The target is a DUF190 domain-containing protein from Gammaproteobacteria: MKRETVSVVRIYLRESEHLLHRIEKLLREEGKVAGLTVLRAVEGFTGQGEKHSAFLLDLSLDLPLVIEFFDSPERVEQLLALLTAHFDLPHIITWSADRVSA

The starting binder is a nanobody: QVQLVESGGGLVQAGGSLRLSCAASGRSVSRYNMGWFRQAQGKEREFVATILRFTGSTYYTNSVKGRFTISRDDATNTVYLQMNSLKPEDTAIYYCAAGQLALGISFTSPESYDYWGQGTQVTVSS

Co-folded model of the target and the binder:
């Protein structure tokens, strides 16, 4: 069993068909990411006092999204440099993890 | 544009310690991958250590692991290299470097760094 250190990335954003598509396209085509996962939130908010539950009731495409991927720390640094050169993404988090494979 | 100035080099006996400083001006160090390279006389510049921009992860060449520590102080806009248990083989000119990592280029390659200091000499006597 192998353990490899990776960095995991989560990008928190409000859904926009154009923003999600543009991010996925950049990561796929220029970044050559092996994969990513998009998580669609049922509910969320940012800042104190802001309420976003009305968007969930209106069937709006403005729902909270999380884009998640992982790769070696070096690849993650390269991919984040690429993303931040093209997009204003104020809610990115990263953490270190072990990838386990047989 | 960022300007980098190294200091803290000198002569030290084997087993001793030094702390190198890299003072940055013009731009914040937090905008770059920051690294230390060294060049011994007659040799090519080699990677020593880096601290990555986004994750803050640190990496070291094998010969210095456990002895050297890179750190960054955003408040003073300074990068440090703490060098402990120094050996004569550590004798070199040490360079601070700043860069933005491009796809397909390793942070251990000098080509991933656009800005360089003029270097500071470290000499370790036996």
């Amino acid at each position: 069993m192998k353990r490899e250190t990776v960095s995991v990335v989560r990008i928190y954003l409000r859904e926009s068909e154009h923003l999600l598509h543009r991010i996925e396209k950049l990561l796929r085509e220029e970044g050559k990411v092996a994969g990513l996962t998009v998580l669609r939130a049922v509910e969320g908010f940012t800042g104190q006092g802001e309420k976003h539950s009305a968007f969930l009731l209106d069937l709006s495409l403005d729902l909270p999204l999380v884009i998640e991927f992982f790769d070696s720390p070096e690849r993650v640094e390269q991919l984040l440099a690429l993303l931040t050169a093209h997009f204003d993404l104020p809610h990115i988090i990263t953490w270190s993890a072990d990838r386990v494979s047989a | 544009q960022v300007q980098l100035v190294e200091s803290g080099g000198g002569l030290v006996q084997a087993g001793g310690s030094l702390r190198l400083s890299c003072a940055a001006s013009g731009r914040s160090v937090s905008r770059y991958n920051m690294g230390w390279f060294r060049q011994a006389q007659g040799k090519e510049r080699e990677f020593v250590a880096t601290i990555l921009r986004f994750t803050g992860s640190t990496y070291y060449t094998n010969s210095v692991k456990g002895r050297f520590t890179i750190s960054r102080d955003d408040a003073t806009n300074t990068v440090y290299l703490q060098m402990n248990s120094l050996k004569p083989e550590d004798t070199a000119i040490y360079y601070c470097a700043a860069g933005q990592l491009a796809l397909g280029i390793s942070f251990t390659s000098p080509e991933s760094y656009d800005y360089w200091g003029q270097g500071t000499q470290v000499t370790v006597s036996s």

Residues are numbered sequentially along each chain, without an antibody numbering scheme. All structures and outcomes here are computed rather than measured, so real binding may differ.

The site centres on a target helix running from P73 to T84, where polar E74, E77 and Q78 sit beside nonpolar V76, L80 and A81. In the binder's CDR2 loop, L52 rests on target E77, F54 lies across E77, L80, A81 and T84, and T55 meets V76. Both F54 and T55 also hydrogen bond to E77. In CDR3, L101 and L103 lean on target Q78, I105 makes a backbone hydrogen bond to it, and F107 sits against E74. Every swap below is in the binder.

Round 1 combines F54E, L101S and G104S, and is predicted to be severely damaging. The variant has no reliable placement on the target. It gives up the F54 ring and the leucine beside target Q78, and puts a negative charge near target E77. Any of these could matter, as could the change at G104.

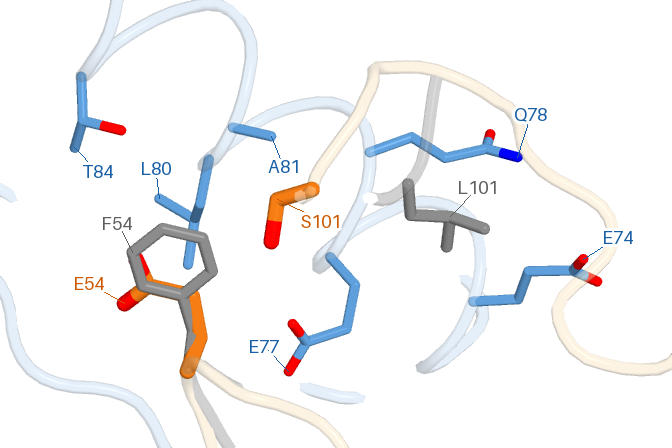
F54E and L101S laid onto the parent's pose near target E77, Q78 and L80, with old side chains gray, new ones orange and target residues blue. In every panel, a dashed line is a polar contact in that particular model; the text counts only contacts that most of the models share.

In round 2, L52A, G104I and S106D are predicted to destabilize the complex greatly. No dependable pose emerges, so the reasons are inferences. Alanine offers target E77 less surface than L52 does, isoleucine may crowd the loop near Q78, and aspartate may repel E74.

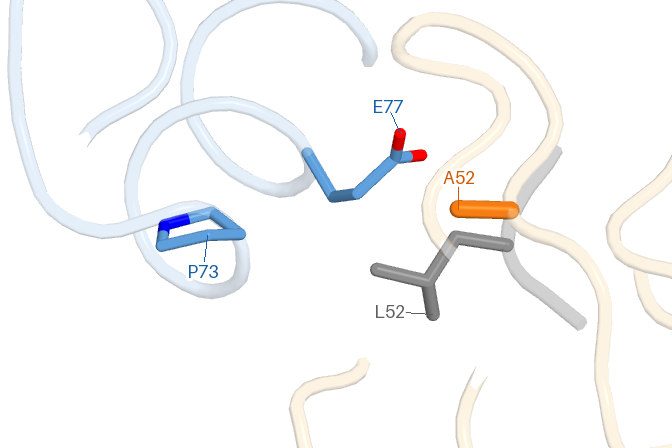
L52A beside target P73 and E77.

Round 3 makes the single swap F54N, which is predicted to be highly damaging. The parent's ring spans target E77, L80, A81 and T84, whereas the asparagine variant cannot be placed with confidence. A small polar amide is probably a poor cover for this partly nonpolar patch.

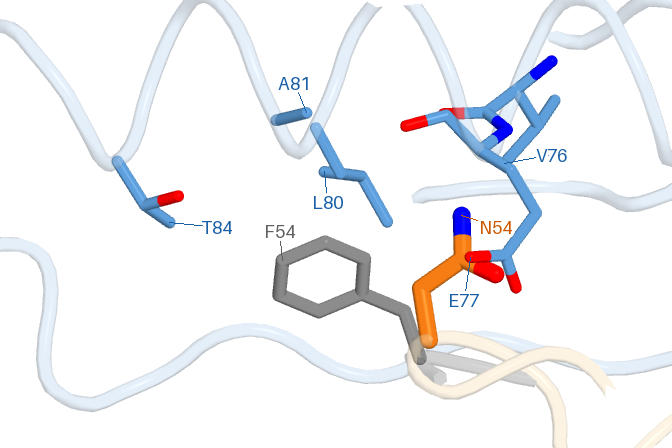
F54N laid onto the parent's pose near target E77, L80, A81 and T84.

R53K, L103V and G104Q follow in round 4, with heavy damage predicted. Of the original residues, only L103 packs against the target, at Q78; R53 just grazes E77, and G104 grazes Q78. Shortening the leucine or losing glycine's flexibility might disturb CDR3, but there is no trustworthy pose to check.

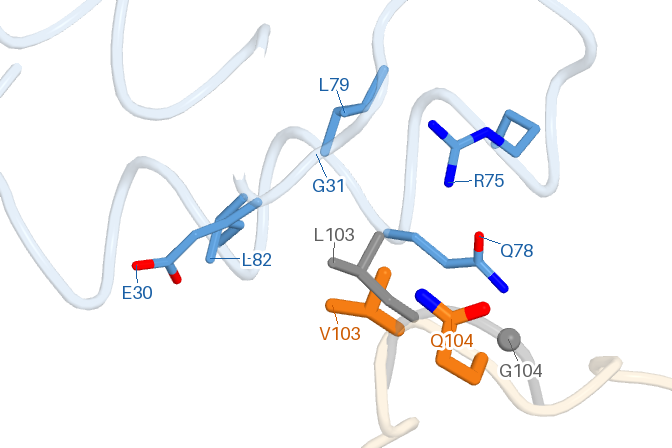
L103V and G104Q near target R75, Q78 and L82.

Round 5 tries S106I alone and is predicted to be damaging, though less so than the preceding rounds. S106 only brushes target E74, and the variant's placement is uncertain, so contacts do not explain the loss. A bulky, branched side chain may alter the loop's shape.

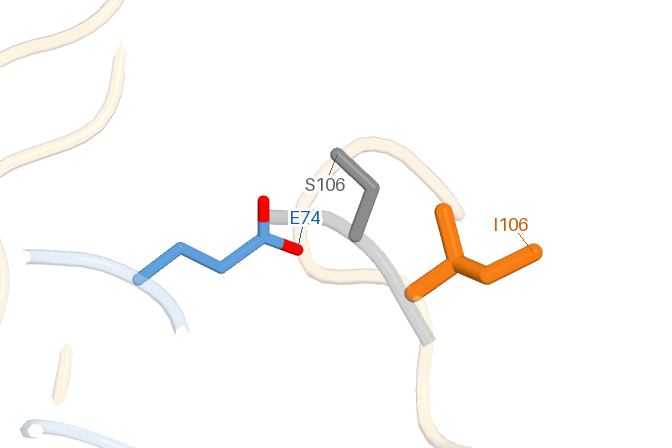
S106I beside target E74.

Round 6 brings L52K, L103Q and S106H, together predicted to destabilize the complex sharply. The leucines against target E77 and Q78 give way to polar residues, and no convincing pose remains. Lysine might look like a good partner for glutamate, but any attraction fails to rescue this combination.

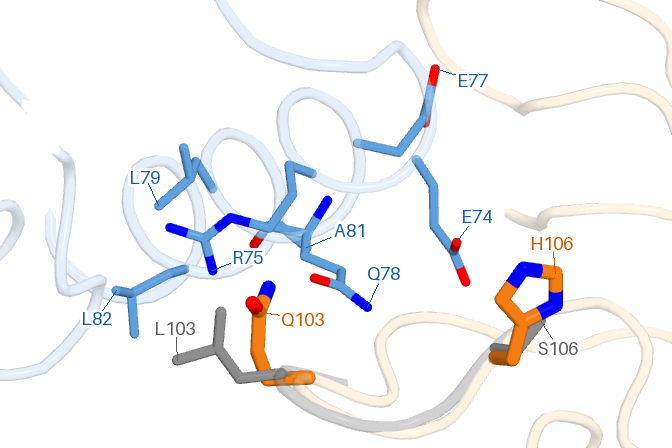
L103Q and S106H laid onto the parent's pose near target E74, Q78 and L82.

In round 7, L52F is predicted to be advantageous. Where leucine packs only against target E77, phenylalanine also reaches P73 and E74. The broader ring probably suits the surface formed by proline and the carbon stems of the glutamates. The gain comes even though binder I105 loses its backbone hydrogen bond to target Q78, and L52F enters the parent sequence.

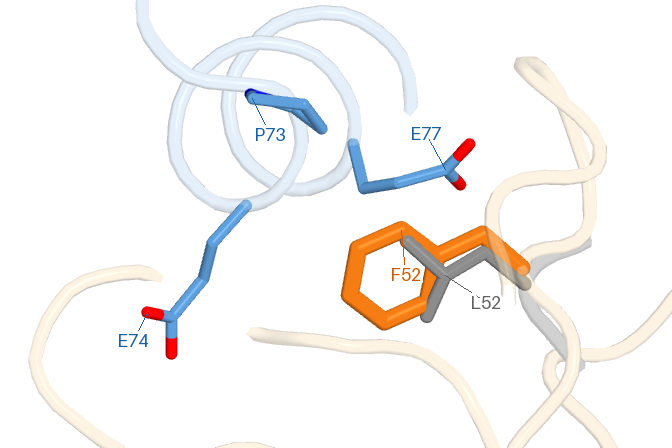
L52F with target P73, E74 and E77.

Round 8 adds R53L, L101P and F107L, and the prediction is strongly damaging. In the parent sequence, R53 now makes a backbone hydrogen bond to target E77, L101 lies against E77 and Q78, and F107 covers E74. The variant has no credible pose. Proline may distort CDR3, though losing the arginine or the aromatic ring could also contribute.

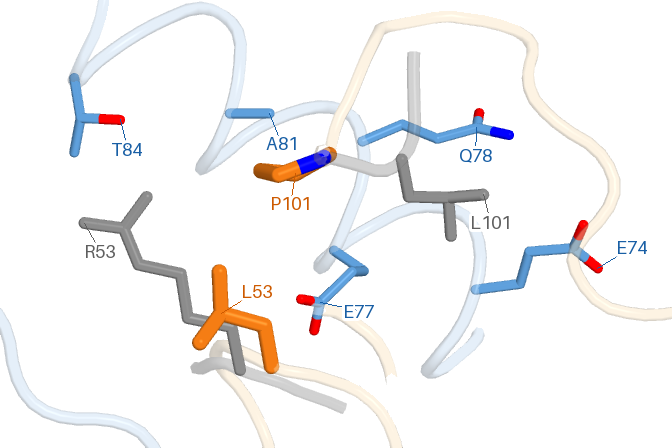
L101P and R53L near target E74, E77 and Q78.

L101V, L103Y and S106A, in round 9, are predicted to be very damaging. Both leucines lie against target Q78 in the parent, and their replacements cannot be reliably located. A shorter side chain at one position and a much bulkier one at the other may spoil the fit around that glutamine.

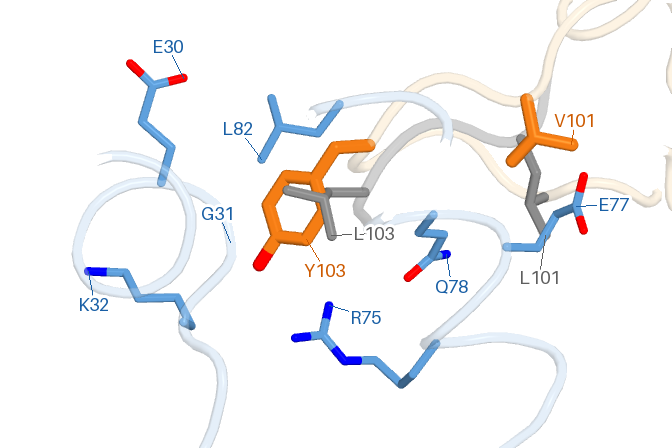
L103Y and L101V near target E77, Q78 and L82.

Round 10 introduces S57T, L103I and I105H, which are predicted to stabilize the complex. S57 only skims target S7 and P73, while T57, with its extra methyl group, packs against P73. I103 keeps the contact with target Q78. H105 makes a backbone hydrogen bond to Q78, where the parent's I105 has only a faint contact. That bond need not require histidine, since isoleucine makes one in the starting design. The credit cannot be divided, and all three swaps join the parent sequence.

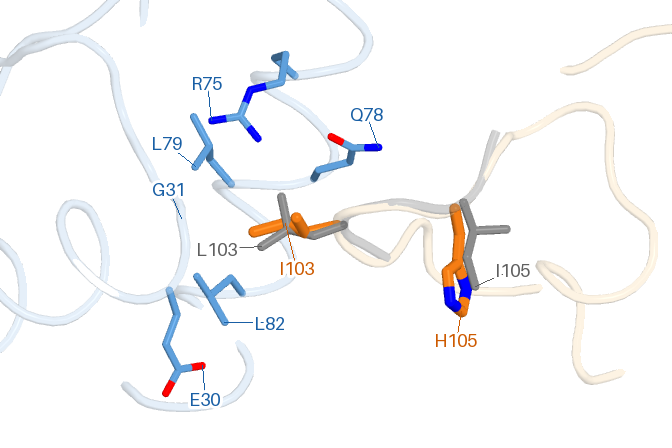
L103I and I105H near target R75, Q78 and L82.

In round 11, Q100T is predicted to be tolerated, with little change either way. Both side chains scarcely reach target A81. Binder N33 and L101 lose their packing against target E77, at no evident overall cost. The parent sequence keeps Q100.

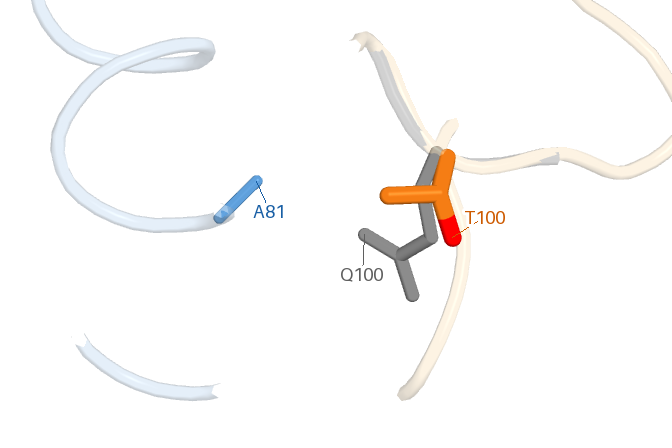
Q100T beside target A81.

Round 12 is the reversal I103L, predicted to be essentially neutral. Leucine keeps the contact with target Q78 and adds L82, a reminder that extra contact need not improve a design. This suggests that the gain in round 10 owes more to S57T, I105H or both. I103 stays.

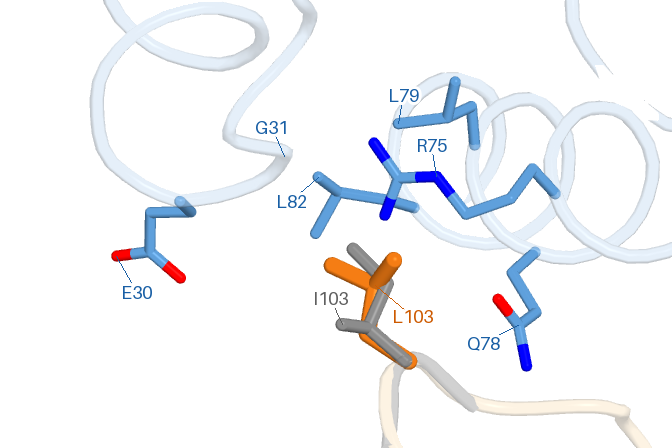
I103L near target Q78, L79 and L82.

For round 13's T55S, L101R and S106M, a large destabilization is predicted. T55 packs against target V76 and makes a backbone hydrogen bond to E77, and serine lacks its methyl group. Arginine puts a long, charged chain where L101 fits against target E77 and Q78. Without a dependable pose, the cause remains open.

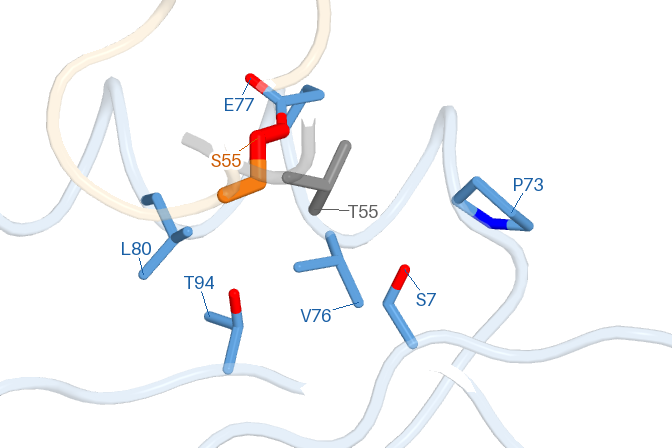
T55S near target V76, E77 and T94.

Round 14 tests T55R, A102V and F107V, predicted to be severely damaging, and the variant's position is unresolved. Arginine may be too large for the space by target V76. Valine adds bulk where A102 lightly touches target Q78, and at 107 it removes the ring that covers E74.

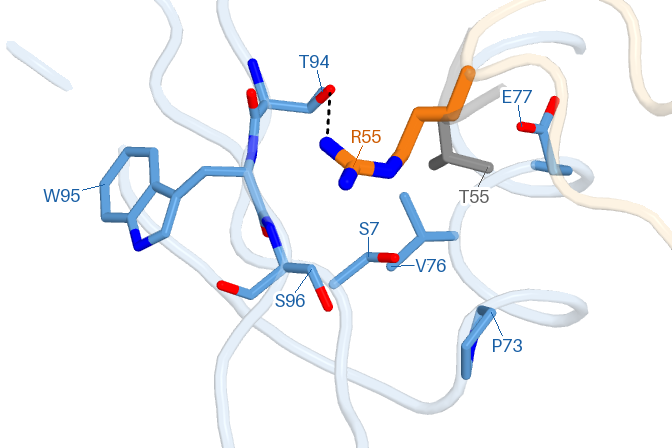
T55R near target V76, E77 and T94.

With N33D, R53P and F54Y, round 15 is predicted to destabilize the complex greatly. All three parent residues, including N33 in CDR1, contact target E77, and the variant has no reliable pose. Aspartate could repel E77, proline could disrupt the backbone hydrogen bond at 53, and tyrosine's hydroxyl may fit poorly near target L80 and A81.

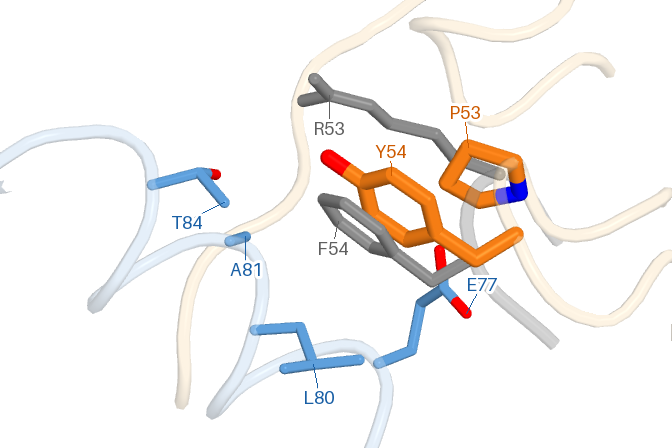
F54Y and R53P laid onto the parent's pose near target E77, L80, A81 and T84.

Round 16 combines V29I, N33L and Q100T, and is predicted to be advantageous. Position 29 in CDR1 has no steady target contact before or after. L33 only grazes target E77, against which N33 packs, and position 100 still just brushes A81. Binder T55 also loses its backbone hydrogen bond to E77, so these contacts do not explain the gain. Because Q100T alone is neutral, the CDR1 swaps may be helping, perhaps by supporting the binding loops. All three are carried forward.

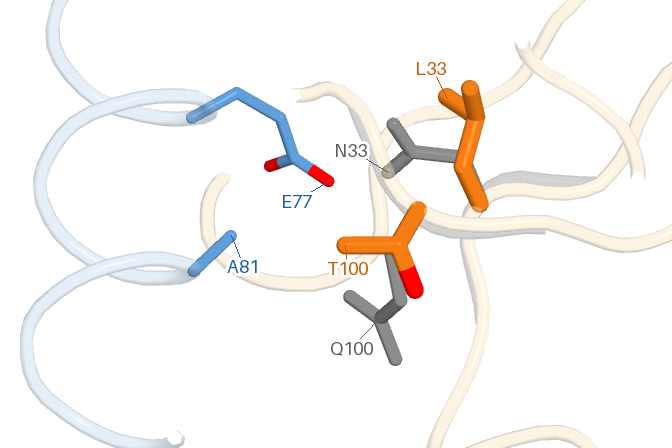
N33L and Q100T near target E77 and A81.

The best design carries V29I, N33L, L52F, S57T, Q100T, L103I and I105H: QVQLVESGGGLVQAGGSLRLSCAASGRSISRYLMGWFRQAQGKEREFVATIFRFTGTTYYTNSVKGRFTISRDDATNTVYLQMNSLKPEDTAIYYCAAGTLAIGHSFTSPESYDYWGQGTQVTVSS

It is predicted to form a far more favorable complex than the starting nanobody, although confidence in its modelled interface is only moderate.

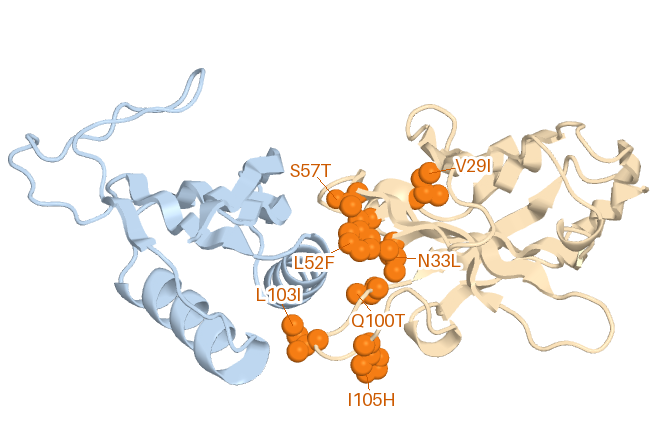
The whole final complex, with the target pale blue, the binder pale orange and side chains that differ from the start as orange spheres.

For this target, the predictions favor aromatic and aliphatic side chains laid along the helix, together with backbone hydrogen bonds to its polar residues. The clearest evidence is for phenylalanine at binder position 52, covering target P73, E74 and E77, and at 54, covering E77, L80, A81 and T84. Binder R53 and F54 make the backbone hydrogen bonds to E77, while the compact T55 and T57 rest against target T94 and P73, respectively.

In CDR3, the favored design surrounds target Q78 with L101, either isoleucine or leucine at 103, and backbone hydrogen bonds involving A102 and H105. It also keeps F107 against target E74.

Single swaps argue against a small polar residue such as asparagine at binder position 54, and against isoleucine at 106. More tentatively, since these changes come only in groups, the predictions disfavor new charges of either sign at the interface, proline at 53 or 101, replacing G104, and shrinking F107.